Sequence changes in a minibinder against a methyltransferase domain protein

The target was a methyltransferase type 12 domain-containing protein from Nocardiaceae.

Target sequence: MTSDTTQAGAAPYSSNLFLNVYDLWVMRLSNSYAWRCNRQNFLDLYNGRIGRRHLEVGPGSGWLLANTDLPADLDLTLTDLSPNSLKHTASRLQIPTTLIEQDVLEPFAEGIEKFDSISLNYVLHCLPGDWSTKAAAFDNLAEKLKPGGVLFGSTVIGVDQRYTLFGKALMTAYNKIGAFGNWHDDLPGLEKALSSRFEQVKVDMIGNVALFVAEDPRATPRI

Starting binder sequence: MDQSVLLSMRGGDIEIYMAIVADEDSDDPDDPRYVPYQIIRNSATGEYTLYPSPPIPDDDYREIAIAAGLDPDAPVETIAEVVDRLLR

Backbone model:
Amino acid sequence: MTSDTTQAGAAPYSSNLFLNVYDLWVMRLSNSYAWRCNRQNFLDLYNGRIGRRHLEVGPGSGWLLANTDLPADLDLTLTDLSPNSLKHTASRLQIPTTLIEQDVLEPFAEGIEKFDSISLNYVLHCLPGDWSTKAAAFDNLAEKLKPGGVLFGSTVIGVDQRYTLFGKALMTAYNKIGAFGNWHDDLPGLEKALSSRFEQVKVDMIGNVALFVAEDPRATPRI
Amino acid sequence: MDQSVLLSMRGGDIEIYMAIVADEDSDDPDDPRYVPYQIIRNSATGEYTLYPSPPIPDDDYREIAIAAGLDPDAPVETIAEVVDRLLR
């Protein structure tokens, strides 16, 4: 029986040290040298888009929230499948935060009020299935978005892309261990999934990363 | 504390090690060049493959080392030394 684990080689005794190593591997090394989309692109995506009531889906270590301009009266909700990621992010931010253990592919509870902004950053490539399955995340999040609100995020595209040798190796290994599930994640499928659910959609490719902004949820998705 | 291997991940028989090592072709031991590597190993067979990135700037390495709680001036291993120690 083999468990799937991630360990920092430096210091398992400090959650801050583990978070820093994980952040640097993901936000600095992988983004720049595997996917060719450095961390500033994600800060640019976040800056100016976090509204007063914000939902962060898949916050990781919380690095982006910690380094972005946040409203002074921010009402922050974090969702993830991992309670540890939620707790790490909340402790890093030192602001009142609602934590919800939630699979984004499942509907959110009716009692959760809608948000001004929602981030779905670096989540889609980790989800199982193809766009027909993954697009449920857009349905669930659109339902929780206020009128005039914004959904934004990013994902590593797995199809019809030119990768560095380093990036191709990492993506192949991540898919083999189940950390990624993006072999069917193509850019046209992402664009179609978003456009069928939102009236205003912008998708930009930087390196191997699709960065998207979606507004004005449709009343009924178009197929 | 591991100066060279910063992170490891495992799923089933596949192990991924993420390391920053000294460039074997460095002419100056007081000015090493730092190379990120992935080491991808099948633990059932013992087979592994090495995937280098281009060298990173010294300032990038120093930031990473400091953030990881490491001495940025301490020597790091070469890829051969990491493989010898880690994958025997």

Every structure and binding effect described here was predicted by computer, not measured.

The first mutant made two changes in the binder's first strand, L7M and M9F. L7 had rested against target A8 and W25, and M9 against target T6, Y174 and I177. The modelled interface deteriorated relative to the starting design, which remained the baseline. The mutant could not be placed reliably on the target. Both new side chains were still hydrophobic, so shape may have been the problem.

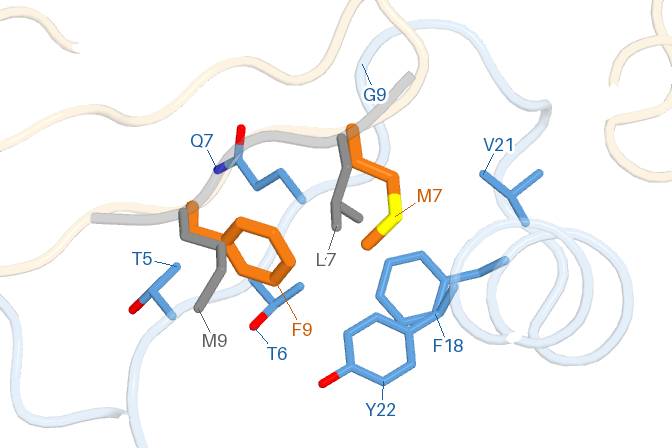
L7M and M9F near target T6, Q7, V21 and Y22, with old side chains in gray, new ones in orange and target residues in blue. Only one of the repeated predictions is pictured each time, with dashes for its possible hydrogen bonds; the text follows the consensus of the predictions, so the two can differ.

Next, M18P in the second strand was paired with Q38N in the third. M18 had touched target W25 and Y174, while Q38 lay against target F166, A169 and L170 and hydrogen bonded to the backbone of F166 and L170. The pair was computed to be strongly unfavorable, and no dependable binding mode emerged. Proline was the likelier culprit, since it lacks the backbone NH used in strand pairing.

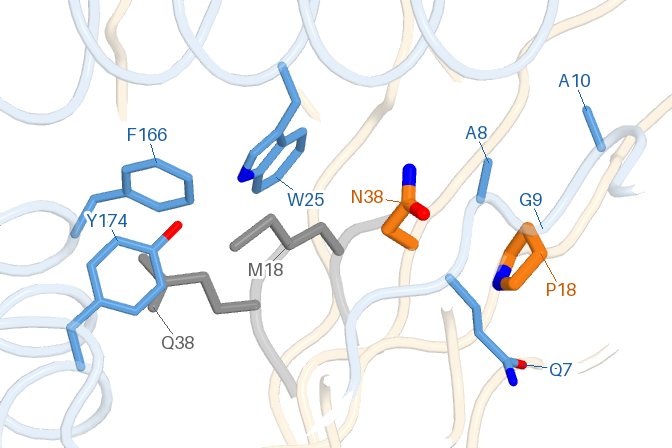
M18P and Q38N laid onto the baseline pose, with target W25, F166 and Y174.

M9Y came with A68W in the first helix. M9 had contacted target T6, Y174 and I177, whereas A68 only grazed target L17 and V21. The modelled interface deteriorated sharply, leaving the binder's position uncertain. Either aromatic ring may have been too bulky for its site.

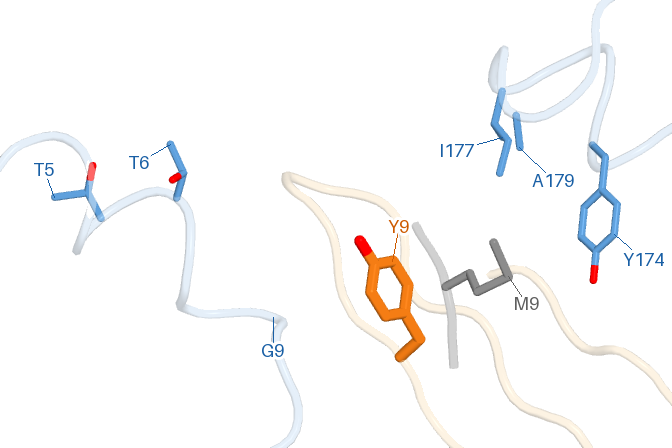
M9Y beside target T6, Y174 and I177.

Another mutant combined M18W with P52V in the fourth strand and P57F in the following loop. M18 had sat against target W25 and Y174, and the prolines had brushed target F166 and Y33, respectively. This combination was computed to be unfavorable. No trustworthy complex was available to explain why, though crowding by tryptophan or the loss of proline rigidity were both plausible.

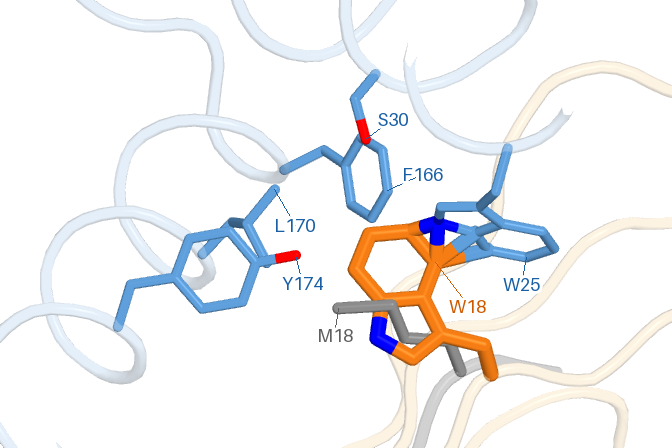
M18W among target W25, F166, L170 and Y174.

I16M, Y37G and I56H altered the second strand, the third strand and a loop. I16 had nestled against target A173, Y174 and I177, Y37 had skimmed target W25 and F166, and I56 had leaned on target Y33. The result was a large deterioration of the modelled interface, with no convincing placement. Glycine could have destabilized the sheet, and replacing the isoleucines could have loosened hydrophobic packing.

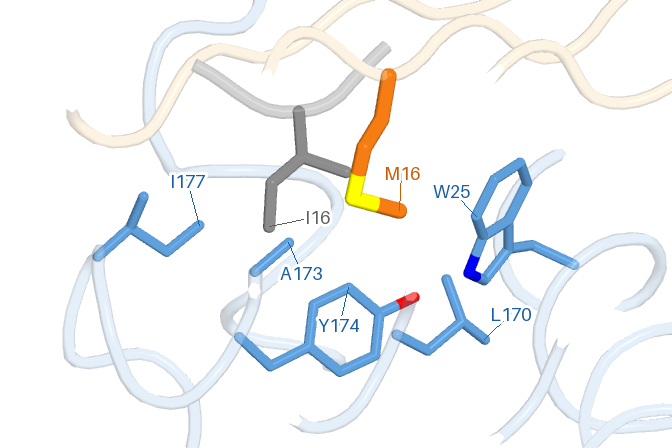
I16M with target W25, A173, Y174 and I177.

L6K was tried alone in the first strand, where L6 had shared a backbone hydrogen bond with target G9. The modelled interface improved greatly, and this mutant became the baseline. K6 formed a salt bridge with target D4, and the binder shifted. Binder L7 gained contact with target L24, and binder M9 and I16 with target W25. In exchange, binder M9, P36 and I40 lost their packing against target I177, F166 and A173, respectively. The benefit may have come from the charge pair, from the hydrophobic side chains gathering around the target tryptophan, or from both.

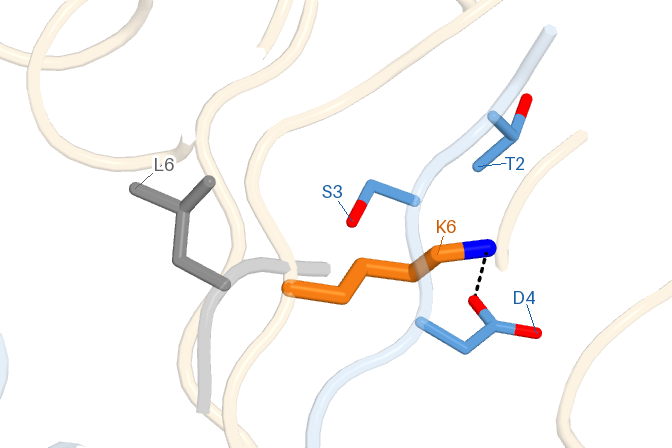
L6K near target T2, S3 and D4, with the old binder laid onto the new pose.

On that background, Y37Q and Q38F changed neighbors in the third strand. Y37 had only light contact with target F166, while Q38 still hydrogen bonded to the backbone of target F166 and L170. Together they were computed to be highly unfavorable. Q37 made no consistent contact, and F38 lay against target A169, L170 and A173 without the hydrogen bonds. The binder moved, with its I16 trading target W25 and L170 for I177. Losing the amide at 38 probably mattered, because a phenyl ring cannot replace its bonds to the backbone.

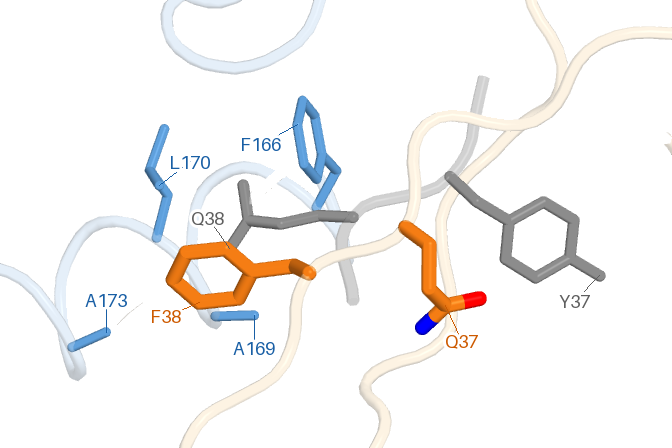
Y37Q and Q38F with target F166, A169, L170 and A173.

Two loop changes followed, D2K and I56M. Binder D2 had no persistent partner, and I56 rested on target Y33. The modelled interface improved, so both were carried forward. K2 likewise found no steady partner, M56 kept the Y33 contact, and binder I64 lost its packing against target L29 and Y33. These contacts did not explain the gain, although flexible methionine may have fitted the tyrosine ring better.

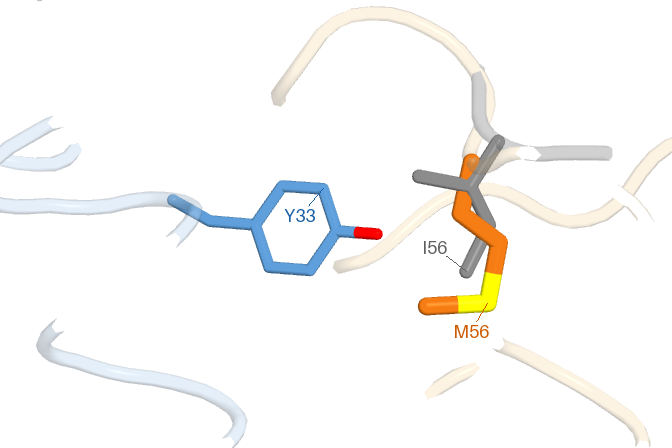
I56M beside target Y33, with the old binder laid onto the new pose.

The next mutant carried K6A, Q38N and, in the fourth strand, T49S. By now K6 was hydrogen bonding to target Q7, Q38 retained its hold on target F166, A169 and L170, and T49 had no regular contact. The set was computed to be favorable and became the baseline. A6 only brushed target T6 and Q7, and S49 had no steady contact either. N38 kept the hydrogen bond to the target F166 backbone and touched F166 and L170. Binder P36 regained target F166, while binder I16 lost target L170. No single change could be credited, but the lysine was apparently dispensable at this stage and the shorter amide was tolerated, which strengthened the earlier suspicion of M18P.

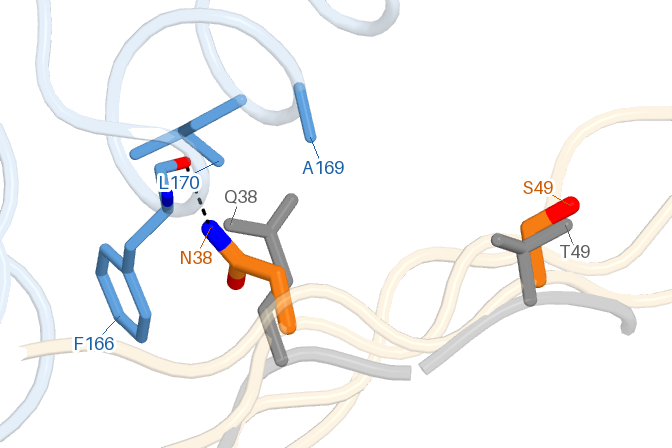
Q38N and T49S with target F166, A169 and L170.

I20R in the second strand was then combined with S53F in a loop. I20 had touched target L29, and S53 had fitted against target Y33 and F166. The modelled interface deteriorated severely, and the binder had no reliable orientation. A charge beside leucine, or a large ring in a space suited to serine, could each have been responsible.

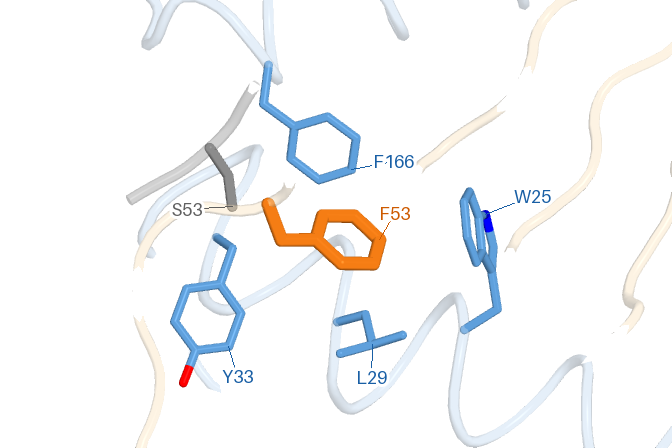
S53F among target W25, L29, Y33 and F166.

M9G, I14K and I40R spanned the first three strands. M9 had contacted target W25 and Y174, I14 target I177, and I40 target A173. This trio was computed to be very unfavorable and gave no credible complex. Removing one hydrophobic side chain and charging two others probably left that nonpolar target surface poorly matched.

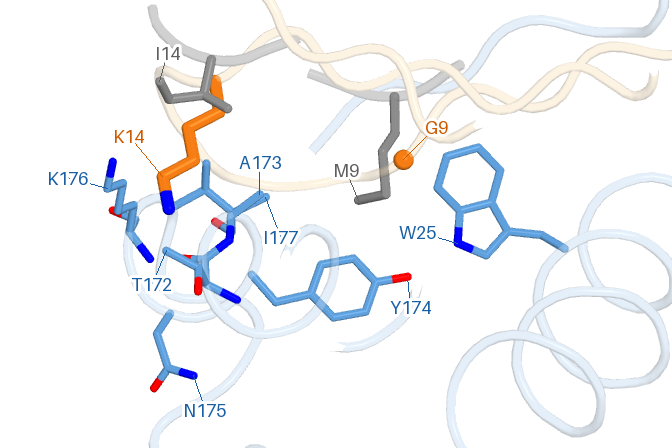
M9G and I14K laid onto the baseline pose, with target W25, Y174 and I177.

L70P changed a single residue in the loop after the first helix, where leucine had lain against target A8. A steep deterioration of the modelled interface followed, with the binding geometry unresolved. Proline may have both removed that contact and distorted the loop.

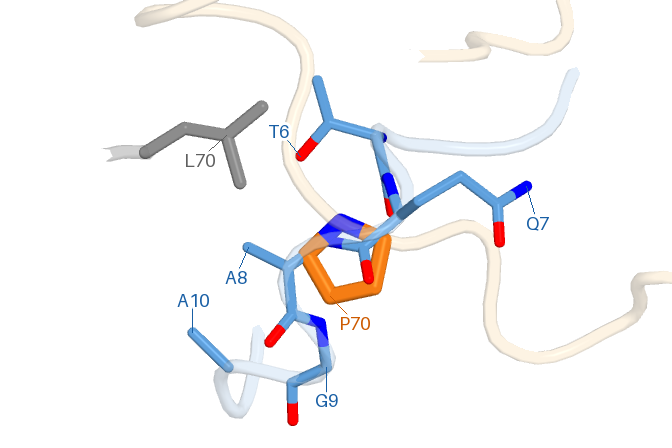
L70P laid onto the baseline pose, near target Q7, A8 and G9.

P52G was paired with A67V in the first helix. P52 had made glancing contact with target L165 and F166, as had A67 with target N20 and L24. The changes were computed to be strongly unfavorable, and the mutant could not be positioned with confidence. Glycine might have loosened the fourth strand, while beta-branched valine suits a helix less well than alanine.

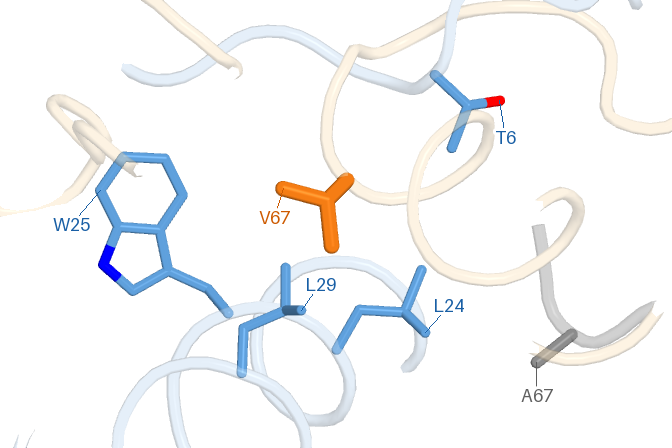
A67V laid onto the baseline pose, with target L24, W25 and L29.

R85Q lay in the second helix, where arginine had no lasting contact with the target. The modelled interface deteriorated. Glutamine made no lasting contact either, so the contacts offered no explanation.

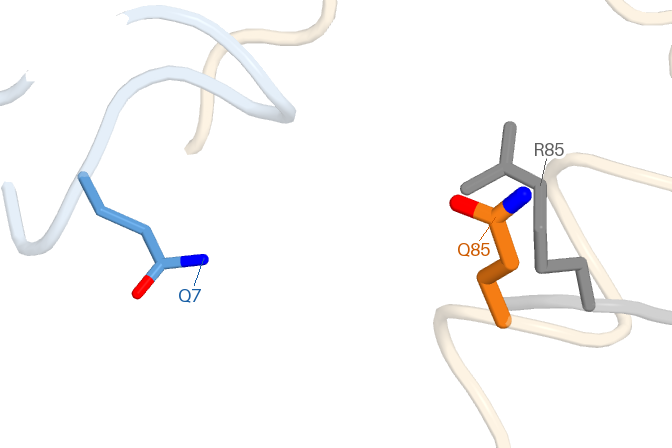
R85Q shown with target Q7.

N38L, M56I and P57W were tried together. N38 had hydrogen bonded to the target F166 backbone, M56 had rested on target Y33, and P57 had just reached that same ring. Here the modelled interface deteriorated greatly. L38 touched target F166, A169 and L170 without a hydrogen bond, I56 only grazed target L29, and W57 found no stable partner. The binder shifted, taking its M9 and I16 off target W25 and its L7 off target L24. As with Q38F, losing the amide was a plausible cause, but the accompanying changes may have contributed.

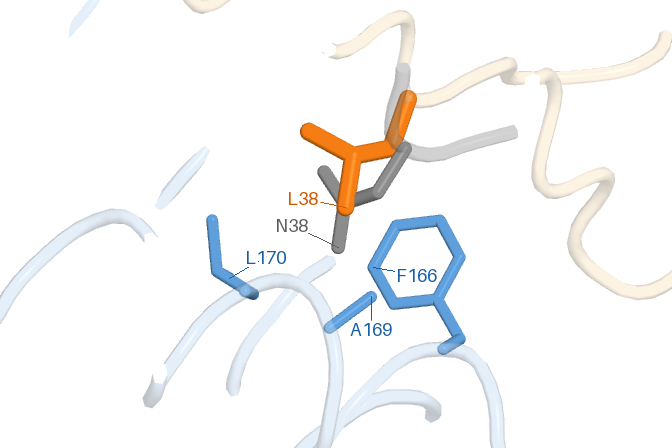
N38L beside target F166, A169 and L170.

Y51M replaced a fourth-strand tyrosine that had sat against target A169. It was computed to be highly unfavorable. M51 still touched A169 and also reached target L165, but the binder shifted. The contacts alone did not account for the loss, though the rigid ring may have helped set the binder's orientation.

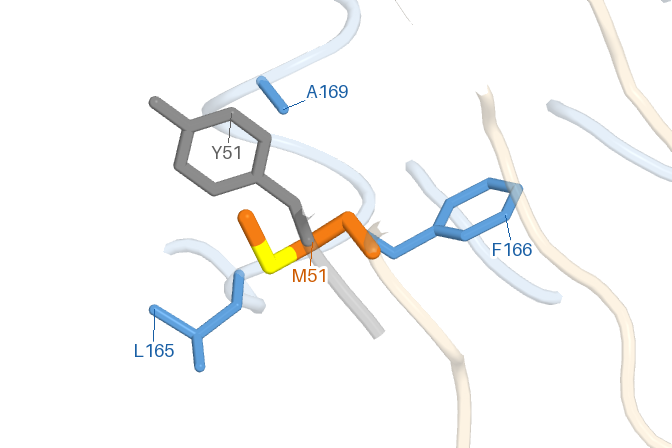
Y51M with target L165, F166 and A169.

The best design overall carried D2K, L6A, Q38N, T49S and I56M. Its modelled interface was greatly improved over the start and was predicted with confidence.

Final binder sequence: MKQSVALSMRGGDIEIYMAIVADEDSDDPDDPRYVPYNIIRNSATGEYSLYPSPPMPDDDYREIAIAAGLDPDAPVETIAEVVDRLLR

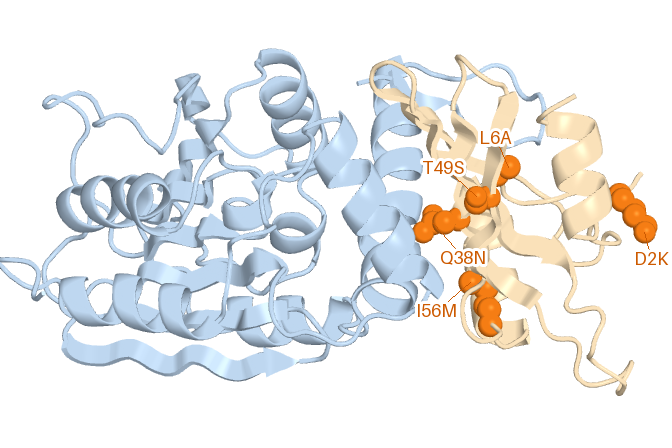
The whole final complex, with the target in pale blue, the binder in pale orange and side chains that differ from the start as orange spheres.

For this target, the predictions favored a sheet presenting aliphatic side chains to the target's hydrophobic helices. Binder L7, M9, I16 and M18 gathered around target W25, while binder I14, I20 and I40 covered target I177, L29 and A173. They also favored an amide at binder 38 that could hydrogen bond to the target F166 backbone, tyrosine at 51 against target A169, and leucine at 70 against target A8. In the best model, target Y33 was met by binder P36, a small S53, a flexible M56 and a hydrogen bond from D60, while binder E63 formed a salt bridge with target R28 and binder I64 lay against target L24 and R28. Binder position 6 did better with lysine than leucine, but later accepted alanine.

The predictions argued against charges on the hydrophobic face, new aromatic bulk at the interface, glycine or proline introduced into the strands, proline at 70, and a nonpolar residue at 38. Most of those warnings came from mutants with several changes, so they applied more firmly to the combinations than to any one substitution.